The target was a blue (type 1) copper domain-containing protein from Pseudomonadota: MSRQDSRKGRAPVLALLLALAPMASTAWAAEHEVQILKYTFTPGELTIKPGDTVTWLNVEKRVSHSVLFIATGEESERFFPGEQWSRTFDQAGRFDYRCGPHPEMKGAVIVAP

The starting antibody Fv, numbered sequentially along its heavy chain (HC) and light chain (LC), was: VH: QVQLQESGPGLVKPSETLSLTCTVSGFSISNYVWHWVRQAPGKGLEWLGVITPKLGTVYNTPFTSRLTISVDTSKNQFSLKLSSVTAADTAVYYCARQKQGAFDHWGQGTLVTVSS VL: EIVLTQSPDFQSVTPKEKVTITCRASQSVDDLLHWYQQKPDQSPKLLIKHANKLESGIPSRFSGSGSGTDFTLTINSLEAEDAATYYCQQIDGFRATFGQGTKLEIK

A model of the two together, with the target as the first chain:
């Protein structure tokens, strides 16, 4: 053990192994925000990890929106300025979506393995 | 299972500050939009203002100099303060949740009387 | 500010009749018009959202129609418990406004 510490002084493997501990990954499931303004999802494409939650926040002045996932047809309820909608993503993959009432408004959630 | 409950003094003297609290149970106050509405005896509904925990407040124009709406997320409560009250401020005060653009939950209301 | 004007202010009605109440907005609110019922000494209750979407638990004798500036609430076959004051409401730029109310009484 002391021989490995003296070998290079570059032993990020120990720090890397601690960063991969299951407790660290489960304790810090992240939350992400997509803002909706001027008929645009920002960011338009969002990369997250399994277990993370995405919240869509409507910051328009007047217009309501929804999130409609193209592959499944699942659609959120309509949410108005100041309102929000959230979804937790447990499976890796690409989740393309659009606004229901405004089909040119498109986005994606990418859940990296 | 959602409940909103107004609380505060039912009697306030003229020129003083009316102070009410709405306690929310059943979900996180941070996730929704919250309103105060009042109704003078025998009159219609009058919107006072709104608080969006992430975006701030908007007040009905006649009240902008006297009204403060605030939120305490740790207690799951939002509050109303109306300063310099007169008899014209006597009303039943309601808190309400906005969801999908409508007020889908209302408190039971609390009467506040402004009298010497 | 968007003004909502209801008609009539008051109506005396007979049970089992069809009742209509109107709400006119001073400018278009698209389909974003909501209806509330308030019985005496009670809080308002959401009946219809988005002009024509009946809220869960509300009897099917209630319906709504309209878009833009002209909206109607219909009670198809009035019941005695429907005696109440009815309000339309909208939100524009976070600002809510209510109509002045329509009071229904049973003959």
């Amino acid at each position: 053990m002391s021989r490995q510490d003296s070998r290079k002084g570059r032993a990020p493997v120990l720090a890397l192994l601690l960063a991969l501990a299951p407790m660290a990954s489960t304790a810090w499931a992240a939350e992400h925000e997509v803002q909706i303004l001027k008929y645009t999802f920002t960011p338009g494409e969002l990369t997250i990890k399994p277990g993370d939650t995405v919240t869509w926040l409507n910051v328009e002045k007047r217009v309501s929106h929804s999130v409609l996932f193209i592959a499944t047809g699942e659609e959120s309820e309509r949410f108005f300025p100041g309102e929000q909608w959230s979804r937790t993503f447990d499976q890796a993959g690409r989740f393309d979506y659009r606004c229901g009432p405004h089909p040119e408004m498109k986005g994606a959630v990418i859940v990296a393995p | 299972q959602v409940q909103l409950q107004e609380s505060g003094p039912g009697l306030v003297k003229p020129s003083e500050t009316l102070s009410l609290t709405c306690t929310v149970s059943g979900f996180s106050i941070s996730n929704y939009v919250w309103h105060w509405v009042r109704q003078a005896p025998g009159k219609g509904l009058e919107w006072l203002g709104v608080i969006t925990p992430k975006l701030g407040t908007v007040y009905n124009t006649p009240f902008t100099s006297r009204l403060t709406i605030s939120v305490d997320t740790s207690k799951n409560q939002f509050s109303l303060k109306l300063s310099s009250v007169t008899a014209a401020d006597t009303a039943v005060y309601y808190c309400a949740r906005q969801k999908q653009g409508a007020f889908d939950h209302w408190g039971q209301g609390t009467l506040v009387t402004v009298s010497s | 500010e968007i003004v909502l004007t209801q008609s009539p202010d008051f109506q005396s009605v007979t049970p089992k009749e069809k009742v209509t109440i109107t709400c006119r907005a001073s400018q278009s609110v698209d389909d974003l018009l909501h209806w509330y019922q308030q019985k005496p000494d009670q809080s308002p209750k959401l009946l219809i959202k988005h002009a024509n979407k009946l809220e869960s638990g509300i009897p099917s004798r209630f319906s709504g129609s309209g878009s833009g500036t002209d909206f109607t609430l219909t009670i198809n076959s009035l019941e005695a418990e429907d005696a109440a004051t009815y309000y339309c409401q909208q939100i524009d730029g976070f600002r809510a406004t209510f109509g002045q109310g329509t009071k229904l009484e049973i003959k």

All structures and binding effects described here were predicted, and none were measured.

## Design 1

There was reason to expect that HC L55H, Q98H and Q100W with LC H50V made binding far weaker. In the parent, HC Gln98 and Gln100 hydrogen-bonded to target Glu83 and Glu77, while HC Leu55 lay against target Val59 and LC His50 against target Phe80. The mutant could not be placed reliably on the target, so the cause remained unclear.

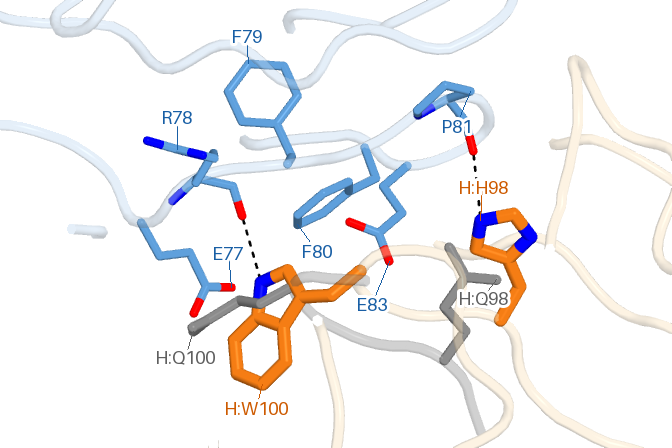
HC Q100W and Q98H near target Glu77, Phe80 and Glu83, with old side chains gray, new ones orange and target residues blue. These views use one predicted model apiece and draw its polar contacts as dashes; only those that persist from model to model count as bonds in the text.

## Design 2

Introduced into this binder, HC T52V with LC N52S, D92H and F94M was predicted to be roughly neutral. LC His92 replaced a salt bridge to target Arg62 with a hydrogen bond, and LC Met94 kept target Gly82 but lost Pro81. HC Val52 still touched target Gly82, and LC Ser52 made no lasting contact. New packing elsewhere may have offset the losses. The parent was kept.

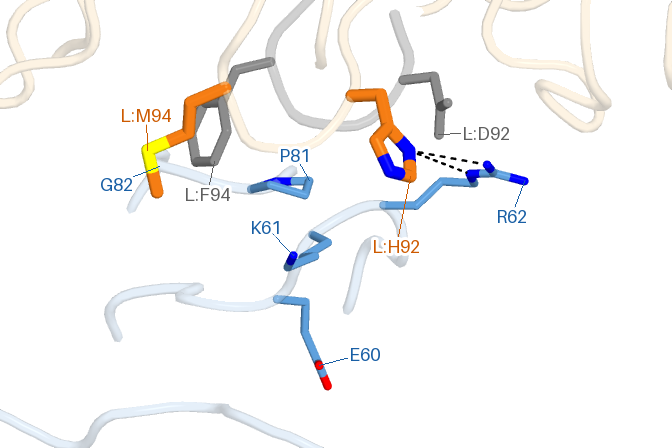
LC F94M and D92H near target Arg62, Pro81 and Gly82.

## Design 3

For HC S30Y, V33Y and Q98L with LC F94L, the computed change in binding was a large decrease. No dependable complex emerged. HC Val33 had rested against target Gly82 and Glu83, where tyrosine might not fit, and leucine could not reproduce the hydrogen bond from HC Gln98 to that glutamate.

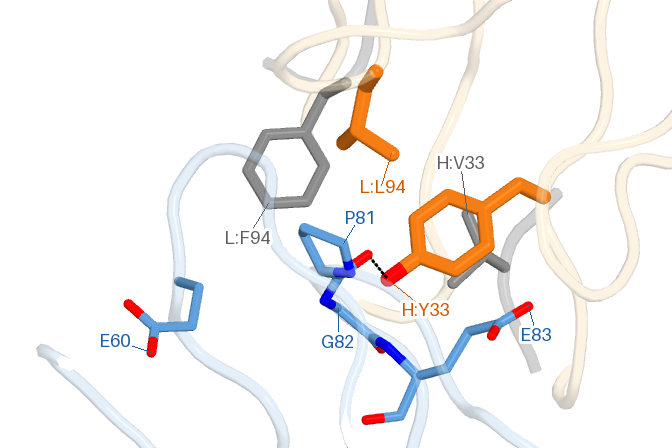
HC V33Y and LC F94L near target Pro81, Gly82 and Glu83.

## Design 4

Applied to the parent, HC S30R with LC L32I favored modelled binding. The contacts offered little explanation: like their predecessors, HC Arg30 only grazed target Gln84 and LC Ile32 leaned on target Phe80. Elsewhere, HC Lys54 gained packing against target Leu57, while LC Ser28 lost its backbone hydrogen bond to target Arg62. This design became the parent.

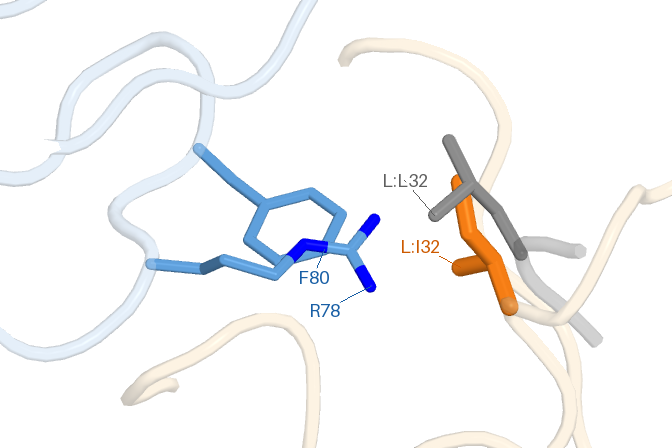
LC L32I near target Arg78 and Phe80.

## Design 5

HC T52L and G101T came with LC D31R and F94D, and the predicted consequence for complex formation was a loss. LC Arg31 gave up a salt bridge to target Arg78, whose positive charge it now shared. LC Asp94 lost the packing that phenylalanine had made against target Pro81 and Gly82. These losses may have outweighed the new contact of HC Thr101 with target Phe80.

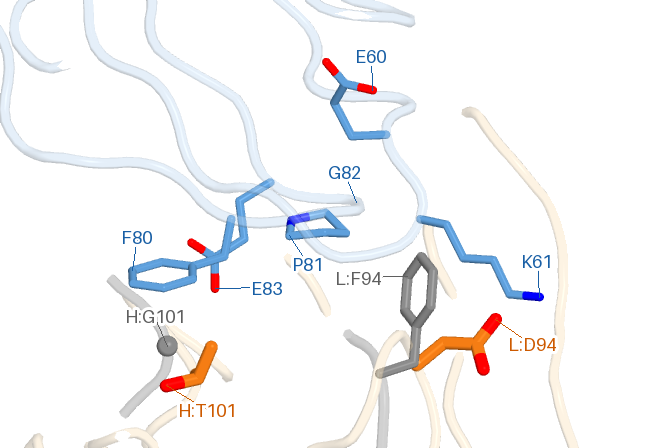
HC G101T and LC F94D near target Phe80, Pro81, Gly82 and Glu83.

## Design 6

The variant assessed next carried HC Q98G and LC F94L, and its expected binding was far weaker than the parent's. Without a side chain, HC Gly98 lost both the hydrogen bond and the packing with target Glu83. LC Leu94 kept target Pro81 but not Gly82. Removing the glutamate's polar partner seemed the likelier cause, though neither mutation was tested alone.

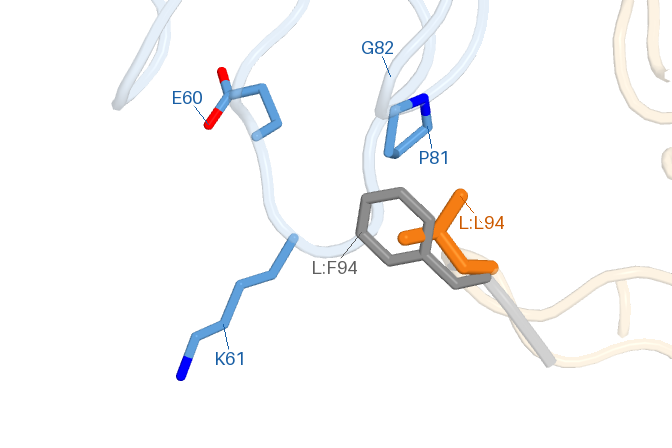
LC F94L near target Pro81 and Gly82.

## Design 7

LC I32L and D92H together were expected to weaken binding. The restored LC Leu32 still met target Phe80, while LC His92 again reduced the salt bridge with target Arg62 to a hydrogen bond. Mostly uncharged histidine probably suited arginine less than aspartate did, but D92H had also appeared in the neutral Design 2, so the reversion may have contributed.

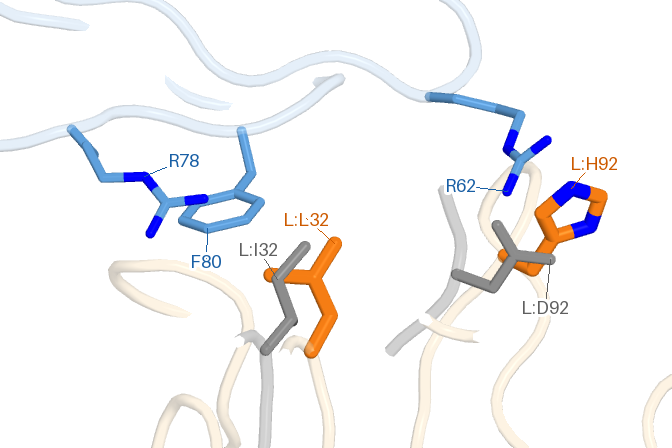
LC I32L and D92H near target Arg62, Arg78 and Phe80.

## Design 8

Introduced into the parent, HC Q98S with LC G93D was a large setback for computed binding. HC Ser98, although polar, appeared too short to hydrogen-bond to target Glu83. LC Asp93 gained packing and a backbone-to-backbone hydrogen bond with target Lys61, which glycine had only brushed, but this did not rescue the design.

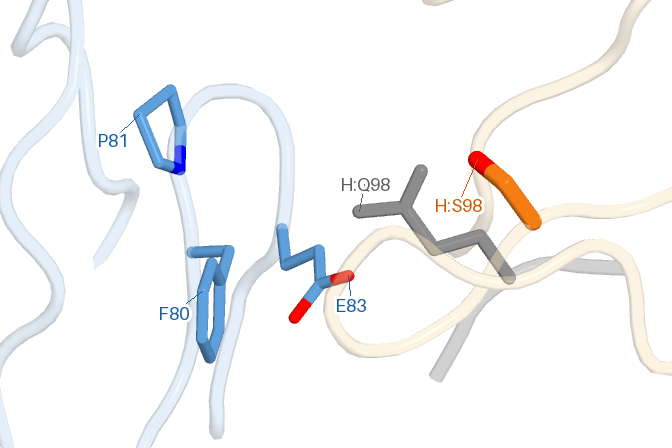
HC Q98S near target Phe80, Pro81 and Glu83.

## Design 9

For HC Q98A and G101S with LC I32L and F94L, the predicted change in binding was a decrease. HC Ala98 scarcely reached target Glu83, LC Leu94 only skimmed target Pro81 and Gly82, and LC Asp31 lost its salt bridge to target Arg78. HC Ser101 added packing against target Phe80, perhaps explaining why this design suffered less than others lacking HC Gln98.

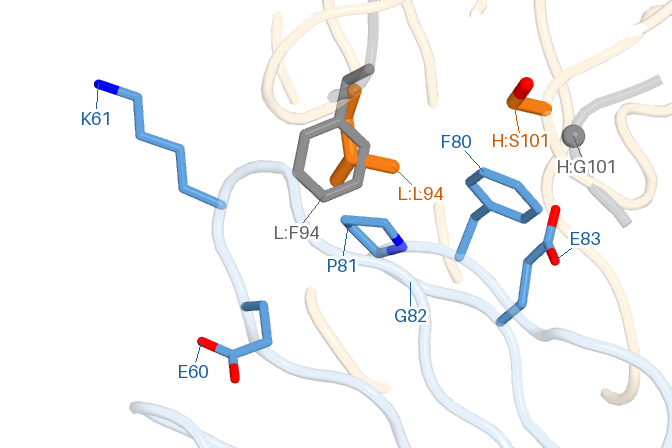
LC F94L and HC G101S near target Phe80, Pro81, Gly82 and Glu83.

## Design 10

Applied to the parent, LC D92F and F94M disfavored modelled binding. LC Phe92 still lay against target Arg62 but had no charge to pair with it. Flexible LC Met94 hardly engaged target Pro81 and Gly82, where the aromatic ring had rested. Either loss could have been responsible.

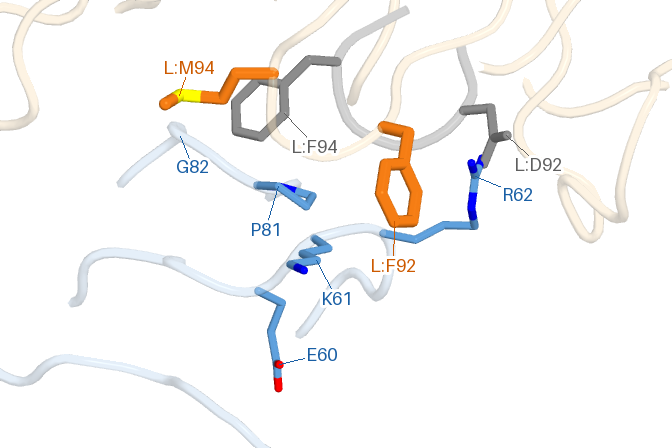
LC F94M and D92F near target Arg62, Pro81 and Gly82.

## Design 11

HC V58K and Q98G came with LC N52S and F94L, and the computed consequence for complex formation was a large loss. HC Lys58 and LC Ser52 made no persistent contact with the target, so this largely repeated Design 6. HC Gly98 again left target Glu83 without one of its hydrogen bonds, and LC Leu94 made only glancing contacts.

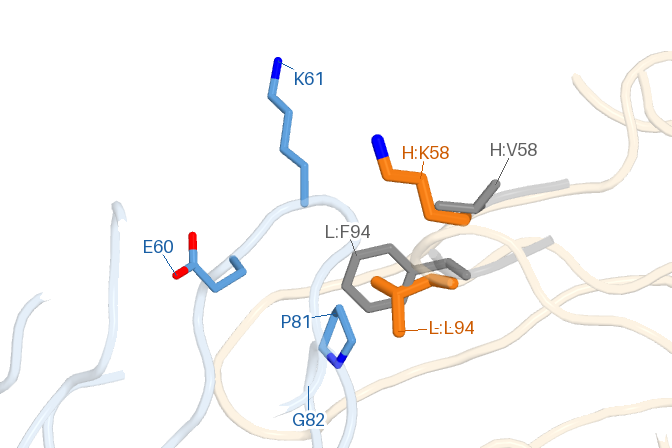
LC F94L and HC V58K with target Lys61, Pro81 and Gly82.

## Design 12

The next variant carried HC T52V with LC N52S, G93D and R95I, and its predicted binding was stronger than the parent's. LC Asp93 engaged target Lys61 as in Design 8, now with HC Gln98 intact. HC Val52 kept the contact with target Gly82, while LC Ser52 and Ile95 had no stable target partner. HC Arg30 gained a salt bridge to target Glu31 as HC Lys54 lost one to target Glu33.

Adding an acid and removing an arginine may also have suited the third LC binding loop to the positive target residues Lys61 and Arg62. All four mutations passed into the new parent.

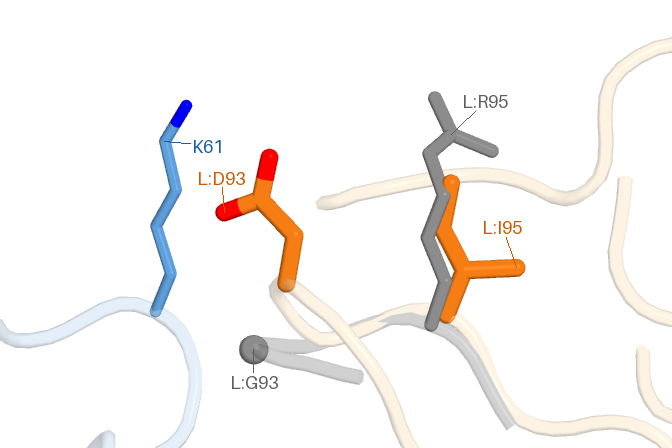
LC G93D and R95I with target Lys61, the old binder superimposed on the new pose.

## Design 13

There was reason to expect that HC N31F, K54R and K99I with LC F94N weakened binding. HC Arg54 gained salt bridges to target Glu31 and Glu33 and packing against target Thr55 and Leu57. However, HC Phe31 lost the hydrogen bond to target Gln84, and LC Asn94 lost most contact with target Pro81 and Gly82. Richer contacts at one residue did not ensure a better interface overall.

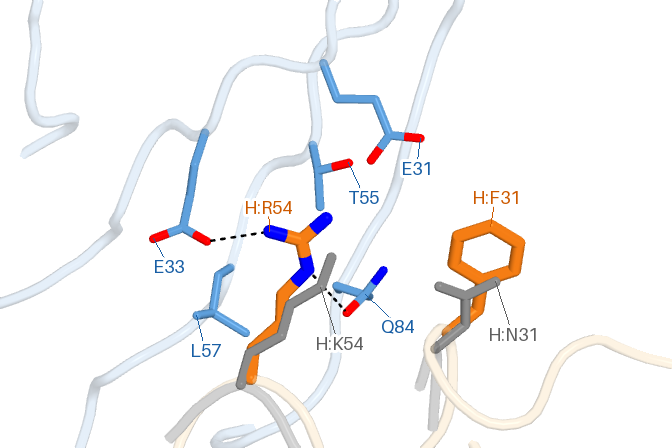
HC K54R and N31F near target Glu31, Glu33, Leu57 and Gln84.

## Design 14

Introduced together, HC N31I, L55I and K99R with LC D93G were a setback for modelled binding. HC Ile31 touched target Gln84 without hydrogen-bonding, HC Ile55 kept target Leu57 but lost Val59, and LC Gly93 largely released target Lys61. A new salt bridge from HC Arg99 to target Glu77 apparently did not compensate.

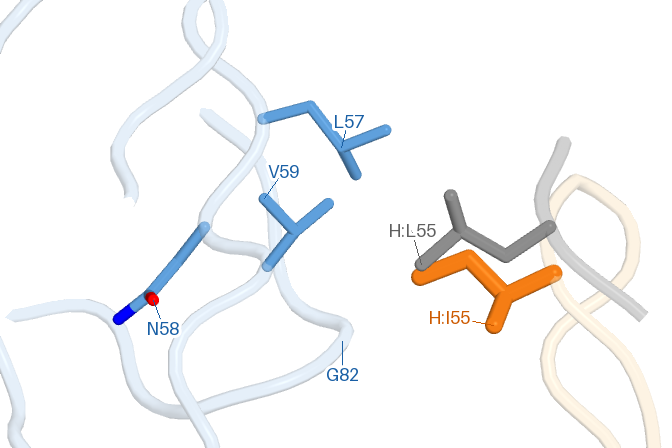
HC L55I near target Leu57 and Val59.

## Design 15

For HC V58K and K99Y with LC K53T and F94L, the predicted change in binding was an increase. HC Tyr99 packed against and hydrogen-bonded to target Glu77, which lysine had merely grazed. LC Leu94 kept target Gly82 but lost Pro81, and HC Lys58 and LC Thr53 made no lasting contact. Tyrosine's ring and hydroxyl offered a plausible explanation, but the antibody also shifted on the target, and no mutation was isolated. All four were kept.

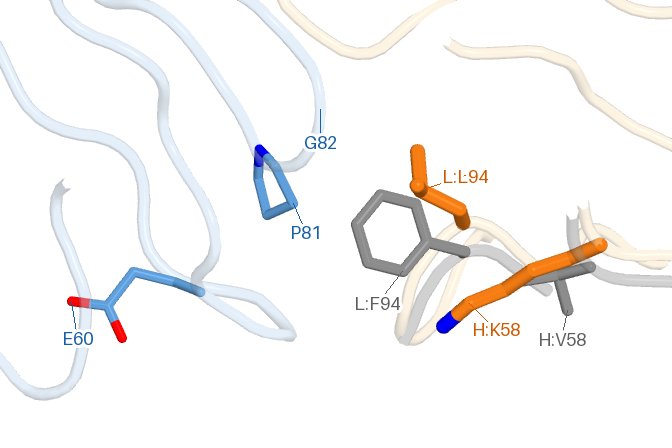
LC F94L and HC V58K with target Glu60, Pro81 and Gly82.

## What the predictions favored

Design 15 was the best overall, with far better predicted binding than the starting antibody: VH: QVQLQESGPGLVKPSETLSLTCTVSGFSIRNYVWHWVRQAPGKGLEWLGVIVPKLGTKYNTPFTSRLTISVDTSKNQFSLKLSSVTAADTAVYYCARQYQGAFDHWGQGTLVTVSS VL: EIVLTQSPDFQSVTPKEKVTITCRASQSVDDILHWYQQKPDQSPKLLIKHASTLESGIPSRFSGSGSGTDFTLTINSLEAEDAATYYCQQIDDLIATFGQGTKLEIK

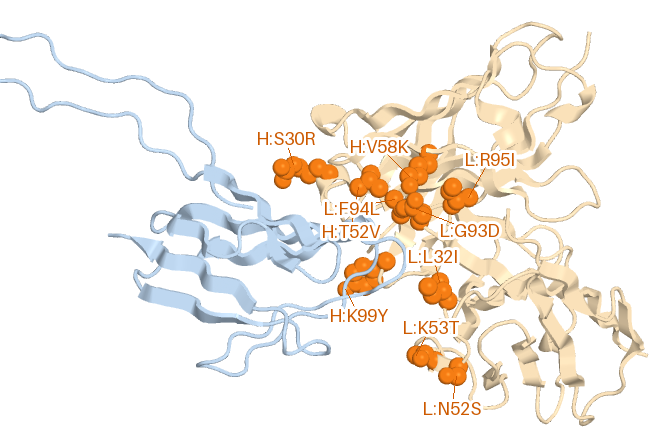
The final complex, with the target pale blue, the binder pale orange and side chains that differ from the start as orange spheres.

The clearest preference was for HC Gln98, whose amide hydrogen-bonded to target Glu83 alongside the backbones of HC Gln100 and Gly101. Every design that replaced it fared worse, though always with other mutations present. The predictions also favored acidic LC residues at target Lys61 and Arg62: LC Asp30 and Asp92 paired with the arginine, and LC Asp93 held the lysine through packing and a backbone bond.

Around these, the favored design had hydrogen-bonding side chains at HC Asn31 and Tyr99 for target Gln84 and Glu77, and positive HC Arg30 for target Glu31. Modest nonpolar residues, HC Val33, HC Val52 and LC Leu94, covered target Gly82, while HC Leu55 met target Leu57. LC Ile32 appeared preferable to leucine, and LC position 94 accepted phenylalanine or, in the final setting, leucine.

As far as combined mutations could show, the predictions argued against replacing HC Gln98, making HC position 31 hydrophobic, removing the acids at LC positions 92 and 93, or putting a small polar residue at LC position 94.